# Editing an antibody against a SnoaL-like protein

The target is a SnoaL-like domain-containing protein from Actinomycetes. Its site combines a helix with neighbouring loops and strands, mixing charged and small nonpolar side chains.

Target sequence: MTAPARTDAPLGTAGPARPASWQVQAEVQDFYARQMRLLDEGRAEEWAETFTEDGVFAQNVKPEPWRGRAEIAARMRVGLDRLAARPVTRRHWLGMLIVDEGEEPGTWRCRFYALVFEVPDGGDPRPHLSAPGEDLLVRGEDGRLRIRHRLVEHDGAV

Starting antibody Fv: VH: QVQLVQSGAEVKKPGSSVKVSCKASGYTFSRYAINWVRQAPGQGLEWMGWIFAGKDKTYYNPKFKGRVTITADKSTSTAYMELSSLRSEDTAVYYCARLGKNDALDYWGQGTTVTVSS VL: DIVMTQSPDSLAVSLGERATINCRSSQSLLDDSGKNYLEWYQQKPGQPPKLLIYKASNRASGVPDRFSGSGSGTDFTLTISSLQAEDVAVYYCFHNYSAPWTFGGGTKVEIK

Computed backbone of the complex, before any changes:
């Protein structure tokens, strides 16, 4: 069901939603770059600050979405601690961004491809994960972008 | 080609420490983690931790409660495992093993017998 | 900690017949990328362990094709399709999914 996710799109508008301004597109690109650096550096709690307090992170490989910044931080901390017990490095790349205006002022819908490479210590980089994803981004009263809802659908999941 | 050669057997008293060496050859030492695994007489295998000398990074099994120290000397391609405050239940064969390209322990040392007795 | 339970504890199999060893983990060893962090090791008397299978089903270099691994998640199997005399050993499953990394209790395989 892709249609209800488009309830924010204007009725009667043919084709894709309205693209965000080029300034917002650049801002979103910078936001993701900084967010992925936090994740790759193991900074789970700072990474979770990039979500709203009521943020939702859903993945097709998890039985339930993670709801709220506190849960998002705690669950990511568990995953990053598990990874730290292995001599490997991961690099997250979010790209091919499509940033459209959201239904409410100060909101945007961003679609992306996520690629994650894993570099075994001493070895060559290898693909680890590939996934399309979609974010609902909001601008808070403090002027910062945050994620209210993230959906990531890992390729090859059974 | 890949070879891990360990130091000889040790007999130790309770409360003392032992330091076992593992000399690597046949590959670039700094590119792979060295793991330590022990096996008490008649028992199974127990993972102790690893060192990745390329980044001077270690990880320890918490069971040893800070009694184990794993180090490496890149200039001699040698890893070391030191176990302190020895008890009789630390009597075991201690193995080093390389964590290889496939994330598995692909090459093992011959083992070092450590006997802790009063 | 992830507990690795092997069955049976020992197994006697006639030469040329199939040996089947089971390993169960207390938690899934399957990661988000679809890989199972499960390995099988063979240990003969007086020798260090030798890697047989990695990532549940991949034979290590130099391992005869009579050895195969299967399973996913929490249930894994090592199969020796036609037991040879040199296969008498103790076989261990092992995971490196999350710390501490742990071995199963072992399965002794004997002729007869």
């Amino acid at each position: 069901m892709t249609a209800p996710a488009r309830t924010d799109a204007p009725l009667g508008t043919a084709g894709p939603a309205r693209p965000a301004s080029w300034q917002v597109q650049a801002e979103v690109q910078d936001f993701y770059a900084r967010q992925m650096r936090l994740l790759d550096e193991g900074r789970a709690e700072e990474w979770a600050e990039t979500f709203t307090e009521d943020g939702v992170f859903a993945q097709n490989v998890k039985p339930e979405p993670w709801r709220g910044r506190a849960e998002i931080a705690a669950r990511m901390r568990v995953g990053l601690d598990r990874l730290a017990a292995r001599p490997v490095t991961r690099r997250h790349w979010l790209g091919m961004l499509i940033v459209d205006e959201g239904e409410e002022p100060g909101t945007w819908r961003c679609r992306f491809y996520a690629l994650v490479f894993e570099v075994p210590d001493g070895g060559d980089p290898r693909p680890h994960l590939s996934a399309p994803g979609e974010d609902l981004l909001v601008r808070g009263e403090d002027g910062r972008l945050r994620i209210r809802h993230r959906l990531v659908e890992h390729d090859g999941a059974v | 080609q890949v070879q891990l050669v360990q130091s000889g057997a040790e007999v130790k008293k309770p409360g003392s420490s032992v330091k076992v060496s593992c000399k690597a050859s046949g590959y670039t030492f700094s590119r792979y983690a060295i793991n330590w695994v022990r096996q008490a007489p008649g028992q199974g295998l127990e993972w102790m931790g690893w060192i990745f000398a390329g980044k001077d990074k270690t990880y320890y099994n918490p069971k040893f409660k800070g009694r184990v120290t794993i180090t490496a000397d890149k200039s001699t391609s040698t890893a070391y495992m030191e176990l302190s405050s020895l008890r009789s239940e630390d009597t075991a064969v201690y193995y080093c093993a390389r964590l290889g390209k496939n994330d598995a322990l692909d090459y093992w040392g011959q083992g070092t017998t450590v006997t802790v007795s009063s | 900690d992830i507990v690795m339970t092997q069955s049976p504890d020992s197994l006697a199999v006639s030469l040329g017949e199939r040996a089947t060893i089971n390993c169960r983990s207390s938690q899934s060893l399957l990661d988000d990328s679809g890989k199972n962090y499960l390995e099988w090791y063979q240990q003969k008397p007086g020798q260090p362990p030798k890697l047989l299978i990695y990532k549940a089903s991949n034979r290590a270099s130099g391992v005869p094709d009579r050895f195969s691994g299967s399973g996913s998640g929490t249930d894994f199997t090592l199969t020796i399709s036609s037991l040879q005399a040199e296969d008498v050993a103790v076989y261990y499953c092992f995971h490196n999914y999350s710390a501490p990394w742990t071995f199963g209790g072992g399965t002794k395989v004997e002729i007869k």

Every structure here, like every gain, loss or lack of change in binding, is computed rather than measured. Antibody residues are marked VH or VL, unmarked residues belong to the target, and numbering is sequential along each chain. The parent is the best design so far.

## Round 1

What happens with VH p.Tyr59Trp and VH p.Leu99Val?

The variant is predicted to bind more weakly. In CDR-H2, VH Tyr59 lies against the target's Ala84 and Ala85, while the bulkier tryptophan keeps only Ala85. In CDR-H3, VH Val99 still meets Pro87, as leucine does. Poorer coverage of the alanines may contribute, and the parent stays.

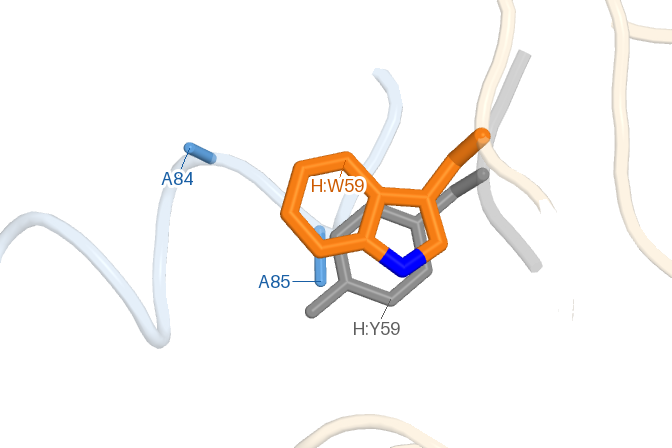
VH p.Tyr59Trp, with the old side chain gray, the new one orange, and target Ala84 and Ala85 blue. Here and below, any dashes link polar atoms that lie close in one sampled model; the description keeps to bonds found in a majority of the models.

## Round 2

How do VH p.Tyr59Pro and VL p.Tyr97Phe fare?

Predicted binding is far weaker, so both are dropped. In the parent, VH Tyr59 covers the helix alanines and VL Tyr97, in CDR-L3, rests against Arg82. The variant cannot be placed reliably, but proline removes an aromatic surface and may distort the backbone.

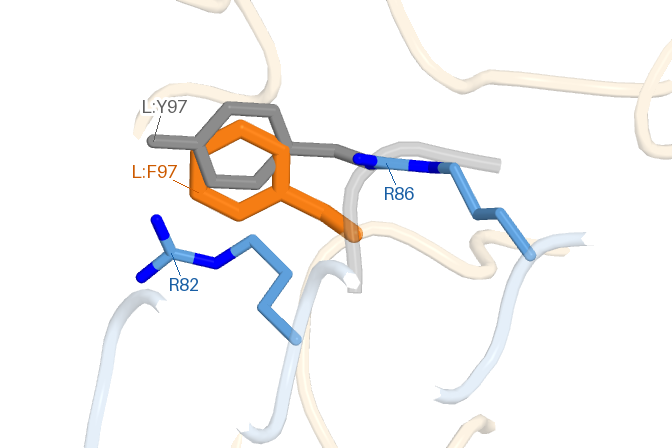
VL p.Tyr97Phe with target Arg82 and Arg86.

## Round 3

What follows from VH p.Phe52Tyr and VL p.Ser33Asn?

This design is predicted to bind more weakly and is set aside. VH Tyr52 in CDR-H2 keeps the contact with Asp121 and adds Pro87. In CDR-L1, VL Asn33 hydrogen-bonds to His128, where serine simply packs. These seemingly useful contacts do not explain the loss.

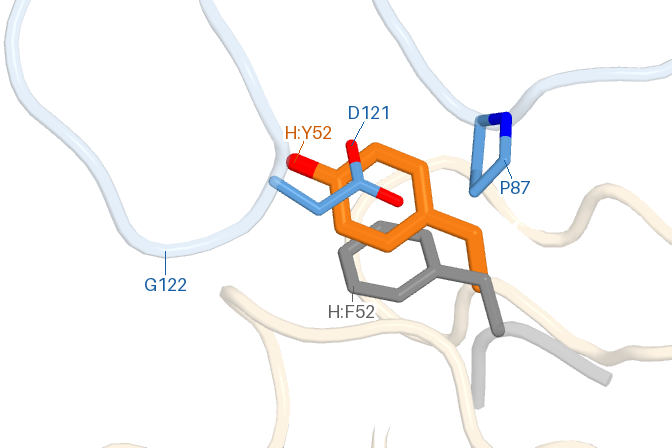
VH p.Phe52Tyr with target Pro87, Asp121 and Gly122.

## Round 4

What do VL p.Asp31Gly and VL p.Ser98Leu do?

They are predicted to weaken binding greatly, and neither is kept. In the parent, VL Asp31 grazes His128 and VL Ser98 sits against Arg82. Glycine might loosen CDR-L1 and leucine might crowd the arginine, but there is no dependable pose to check.

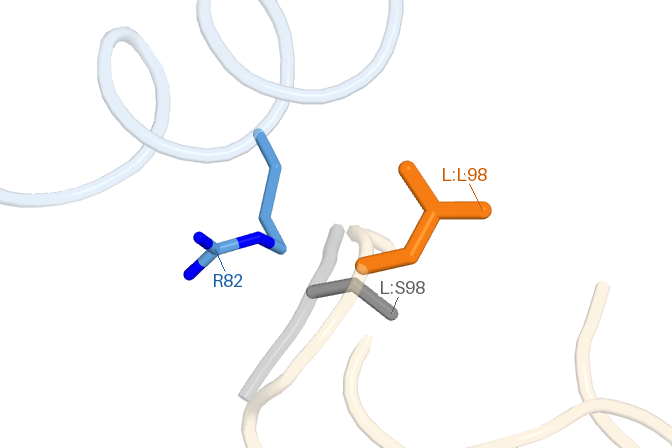
VL p.Ser98Leu beside target Arg82.

## Round 5

What comes of VH p.Arg31Tyr, VH p.Asp103Phe, VL p.Tyr97Asp and VL p.Ser98Tyr?

The variant is predicted to bind far more weakly, leaving the parent in place. Phenylalanine cannot form the salt bridges that VH Asp103, in CDR-H3, makes with Arg86 and Arg126. The other edits alter residues touching Gly122 and Arg82. Lost charge pairing is a plausible cause, though the new pose is uncertain.

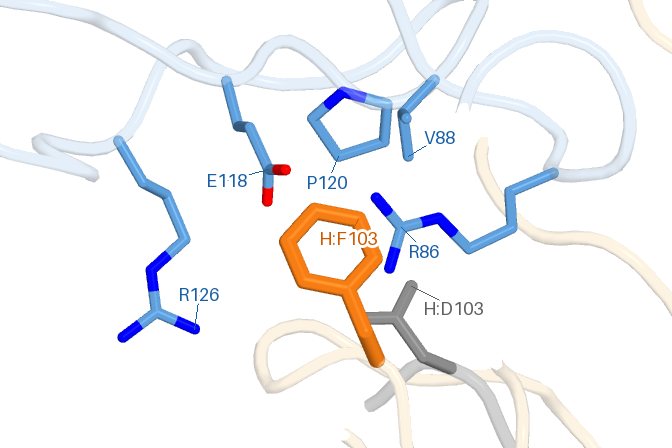
VH p.Asp103Phe with target Arg86, Glu118 and Arg126.

## Round 6

How does the design respond to VH p.Lys57Leu, VH p.Thr58Gln, VL p.Asp32Asn and VL p.Asn96Thr?

It is predicted to bind more tightly and becomes the parent. VL Asn32 trades a salt bridge with Lys62 for hydrogen bonds to Gln59 and Lys62, keeping Val61 and adding His154. An amide both donates and accepts hydrogen bonds, which may suit this polar patch. VL Thr96 hydrogen-bonds to Arg86, which asparagine only brushes. VH Leu57 newly grazes Ala84, while VH position 58 still has no steady contact.

The pose also shifts: VH Arg31 leaves Gly122 for a salt bridge with Asp121, VH Tyr32 replaces VH Ala33 against Pro87, and VH Trp50 loses its hydrogen bond to the Ala85 backbone. No single edit can take the credit.

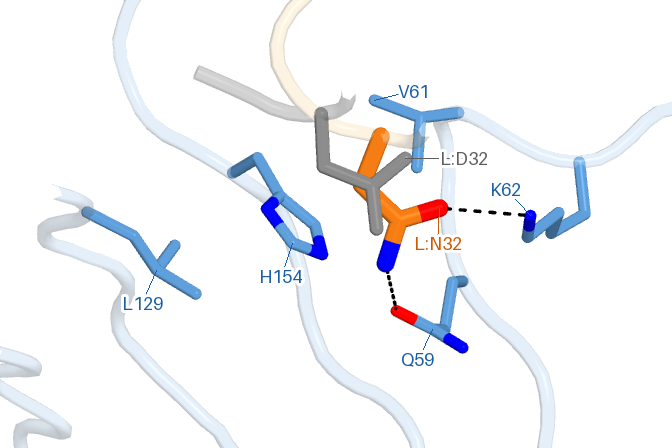
VL p.Asp32Asn with target Gln59, Val61, Lys62 and His154.

## Round 7

What about VH p.Trp50Leu, VH p.Phe52Val, VH p.Asn102Ser and VL p.Ser98Ala?

Tighter binding is predicted, and all four carry forward. VH Leu50 only skims Ala85, where tryptophan covers Ala84 and Ala85. VH Val52 keeps Ala85 but gives up Arg86 and Pro87. Meanwhile, VH Leu57 settles against Ala84 and VH Tyr59 hydrogen-bonds to the Asp81 backbone, so smaller side chains may let CDR-H2 fit the helix better. As before, VH position 102 has no steady contact and VL position 98 grazes Val78.

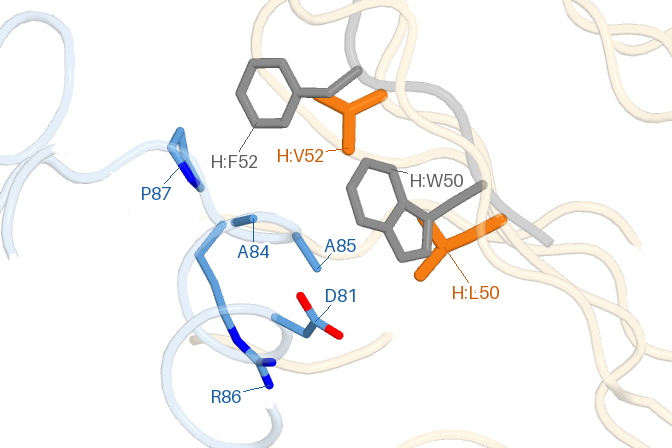
VH p.Phe52Val and VH p.Trp50Leu with target Asp81 and Ala84 through Pro87.

## Round 8

Where do VH p.Arg31Phe, VH p.Asp103Asn, VL p.Asp31Val and VL p.Tyr97Trp lead?

The result is predicted to bind far more weakly and is discarded. Neutralizing VH Asp103 removes its salt bridge with Arg86, and VH position 31 loses its positive charge beside Asp121. Both VL edits change residues next to Arg82. Any of these could matter, as no reliable pose emerges.

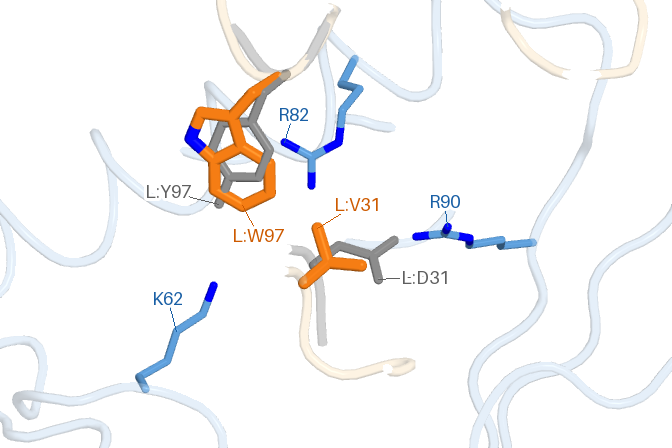
VL p.Tyr97Trp and VL p.Asp31Val laid onto the parent's pose, with target Lys62, Arg82 and Arg90.

## Round 9

What is the effect of VH p.Arg31Tyr, VH p.Leu99Ile, VL p.Thr96Ala and VL p.Ala98Ile?

Predicted binding falls sharply, so the parent stands. Alanine lacks the hydroxyl that VL Thr96 offers Arg86, and tyrosine removes the charge facing Asp121. The isoleucines reshape side chains near Ala85 and Arg86 (VH) and Val78 (VL). With the placement uncertain, these remain possible causes only.

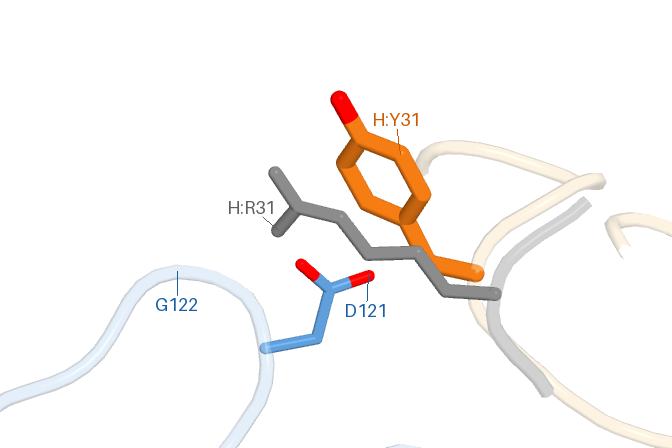
VH p.Arg31Tyr laid onto the parent's pose, with target Asp121 and Gly122.

## Round 10

How do VH p.Asp103Gly, VL p.Asn32Phe, VL p.Tyr37Phe and VL p.Tyr97His turn out?

The variant is predicted to bind far more weakly and is not kept. Arg86 loses its salt bridge with VH Asp103, its packing with VL Tyr37 and its hydrogen bond with VL Thr96. VL His97 keeps a backbone hydrogen bond to Arg82 but no longer packs there. VL Phe32 exchanges Val61 for Trp66 and Met76, a hydrophobic gain that apparently cannot offset the losses.

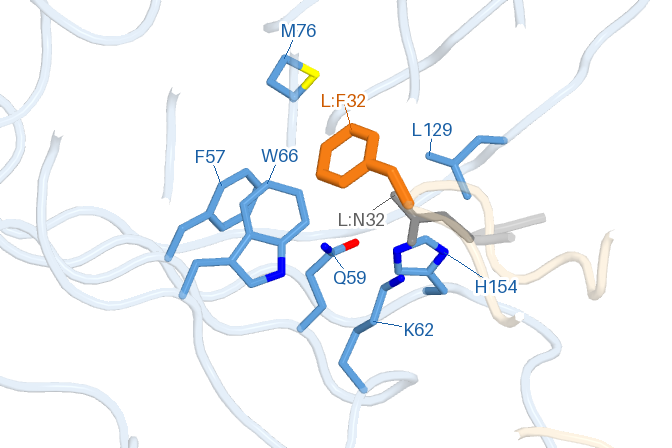
VL p.Asn32Phe with target Trp66, Met76 and His154.

## Round 11

What happens with VL p.Asn32Asp, VL p.Ser33Tyr, VL p.Tyr37Thr and VL p.Tyr97Ile?

Much weaker binding is predicted, and the parent remains. VL Asp32 regains the Lys62 salt bridge, and VL Tyr33 reaches well beyond serine, to Arg90, His92 and Val116. However, VL Thr37 loses Arg86 and scarcely reaches Arg82, while VL Ile97 holds Arg82 only through its backbone. Broad rings against these arginines may matter more than the added contacts.

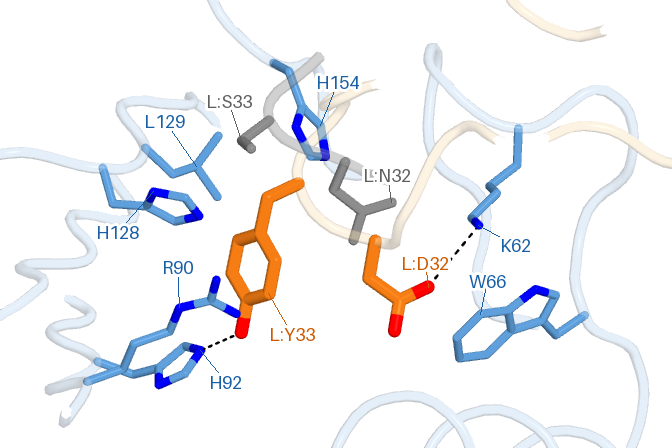
VL p.Asn32Asp and VL p.Ser33Tyr with target Lys62, Trp66, Arg90 and His92.

## Round 12

What do VH p.Arg31Lys, VH p.Tyr32Phe, VH p.Leu99Ala and VL p.Lys35Tyr bring?

This combination is predicted to bind far more weakly and is dropped. The CDR-H1 edits, facing Asp121 and Pro87, are conservative, and VL Lys35 has no steady contact in the parent. Shortening VH Leu99 could leave a gap at Ala85 and Arg86, though no trustworthy pose confirms it.

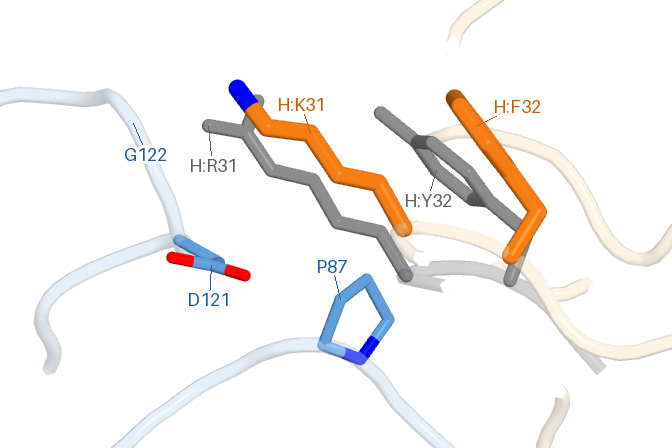
VH p.Arg31Lys and VH p.Tyr32Phe laid onto the parent's pose, with target Pro87, Asp121 and Gly122.

## Round 13

How does VH p.Arg31Lys fare alongside VL p.Ala99Ile?

The design is predicted to bind more tightly and becomes the parent. VH Lys31 keeps arginine's packing against Asp121 and adds a salt bridge, while VL position 99 has no steady contact before or after. Elsewhere, VL Asn32 gains Leu129 and VH Tyr59 loses its bond to the Asp81 backbone. The charge pair may help, but neither edit is tested alone.

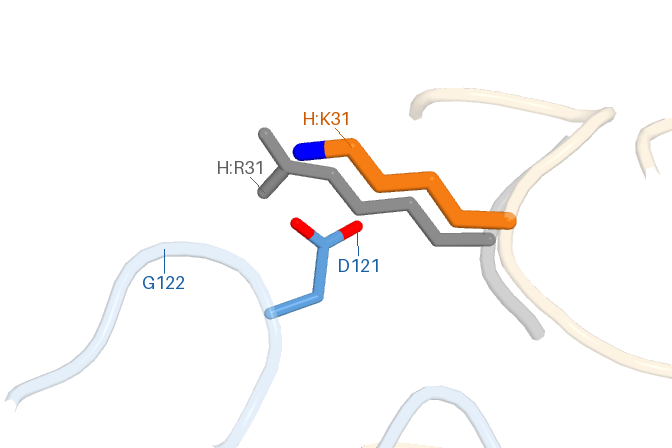
VH p.Arg31Lys with target Asp121 and Gly122.

## Round 14

What follows from VH p.Leu99Val, VL p.Leu30Trp, VL p.Ser33Thr and VL p.Tyr97Phe?

Binding is predicted to be far weaker, so none carries forward. The shorter VH Val99 loses Arg86 and only brushes Ala85, and VL Trp30 gives up a slight touch on Lys62. VL Thr33 packs against His128, and VL Phe97 preserves the Arg82 contacts. VH Val52, VH Lys55 and VL Asn32 also lose contacts, suggesting a wider loosening.

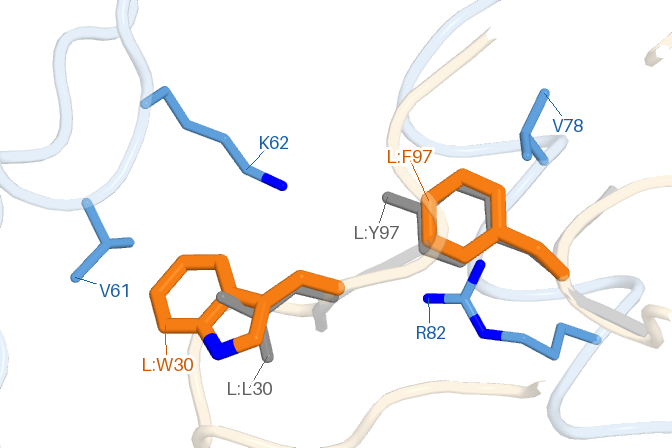
VL p.Tyr97Phe and VL p.Leu30Trp with target Val61, Lys62, Val78 and Arg82.

## Round 15

What comes of VL p.Tyr37Phe and VL p.Thr96Glu?

The variant is predicted to bind more weakly, and the parent stays. VL Phe37 still lies against Arg82 and Arg86, and VL Glu96 replaces a hydrogen bond to Arg86 with a salt bridge. The contacts do not explain the decline, though burying another acid near VH Asp103 or losing the tyrosine hydroxyl could be costly.

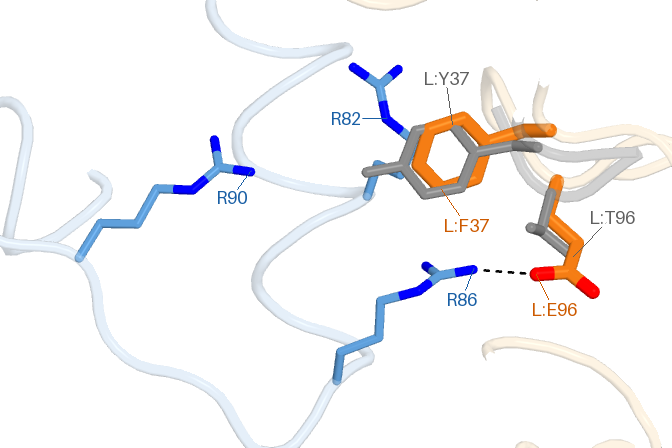
VL p.Tyr37Phe and VL p.Thr96Glu with target Arg82, Arg86 and Arg90.

## What does this target want from a binder?

The best design carries the edits of rounds 6, 7 and 13 and is predicted to bind far more tightly than the start, with a confidently modelled interface.

Final sequence: VH: QVQLVQSGAEVKKPGSSVKVSCKASGYTFSKYAINWVRQAPGQGLEWMGLIVAGKDLQYYNPKFKGRVTITADKSTSTAYMELSSLRSEDTAVYYCARLGKSDALDYWGQGTTVTVSS VL: DIVMTQSPDSLAVSLGERATINCRSSQSLLDNSGKNYLEWYQQKPGQPPKLLIYKASNRASGVPDRFSGSGSGTDFTLTISSLQAEDVAVYYCFHTYAIPWTFGGGTKVEIK

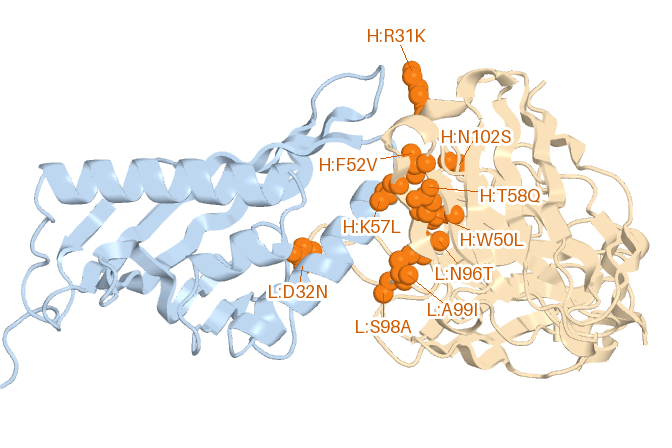
The final complex, with the target pale blue, the binder pale orange and side chains that differ from the start as orange spheres.

The predictions favor surrounding the target's Arg86 with an acid at VH 103, leucine at VH 99, a small hydroxyl side chain at VL 96 and tyrosine at VL 37. That tyrosine and VL Tyr97 also hold Arg82. Along the helix, they favor modest aliphatic side chains at VH 50, 52 and 57, with VH Tyr59 on Asp81 and VL Trp101 on Ala85. Around this core, VL Asn32 offers a neutral amide to Gln59 and Lys62, while VH Lys31 and VL Lys35 pair with Asp121 and Glu118.

They disfavor removing the charge of VH Asp103, shortening VH Leu99, or replacing VH Tyr59, VL Tyr37 or VL Tyr97, although each such edit comes bundled with others. Extra contacts elsewhere do not appear to compensate for a looser hold on Arg82 and Arg86.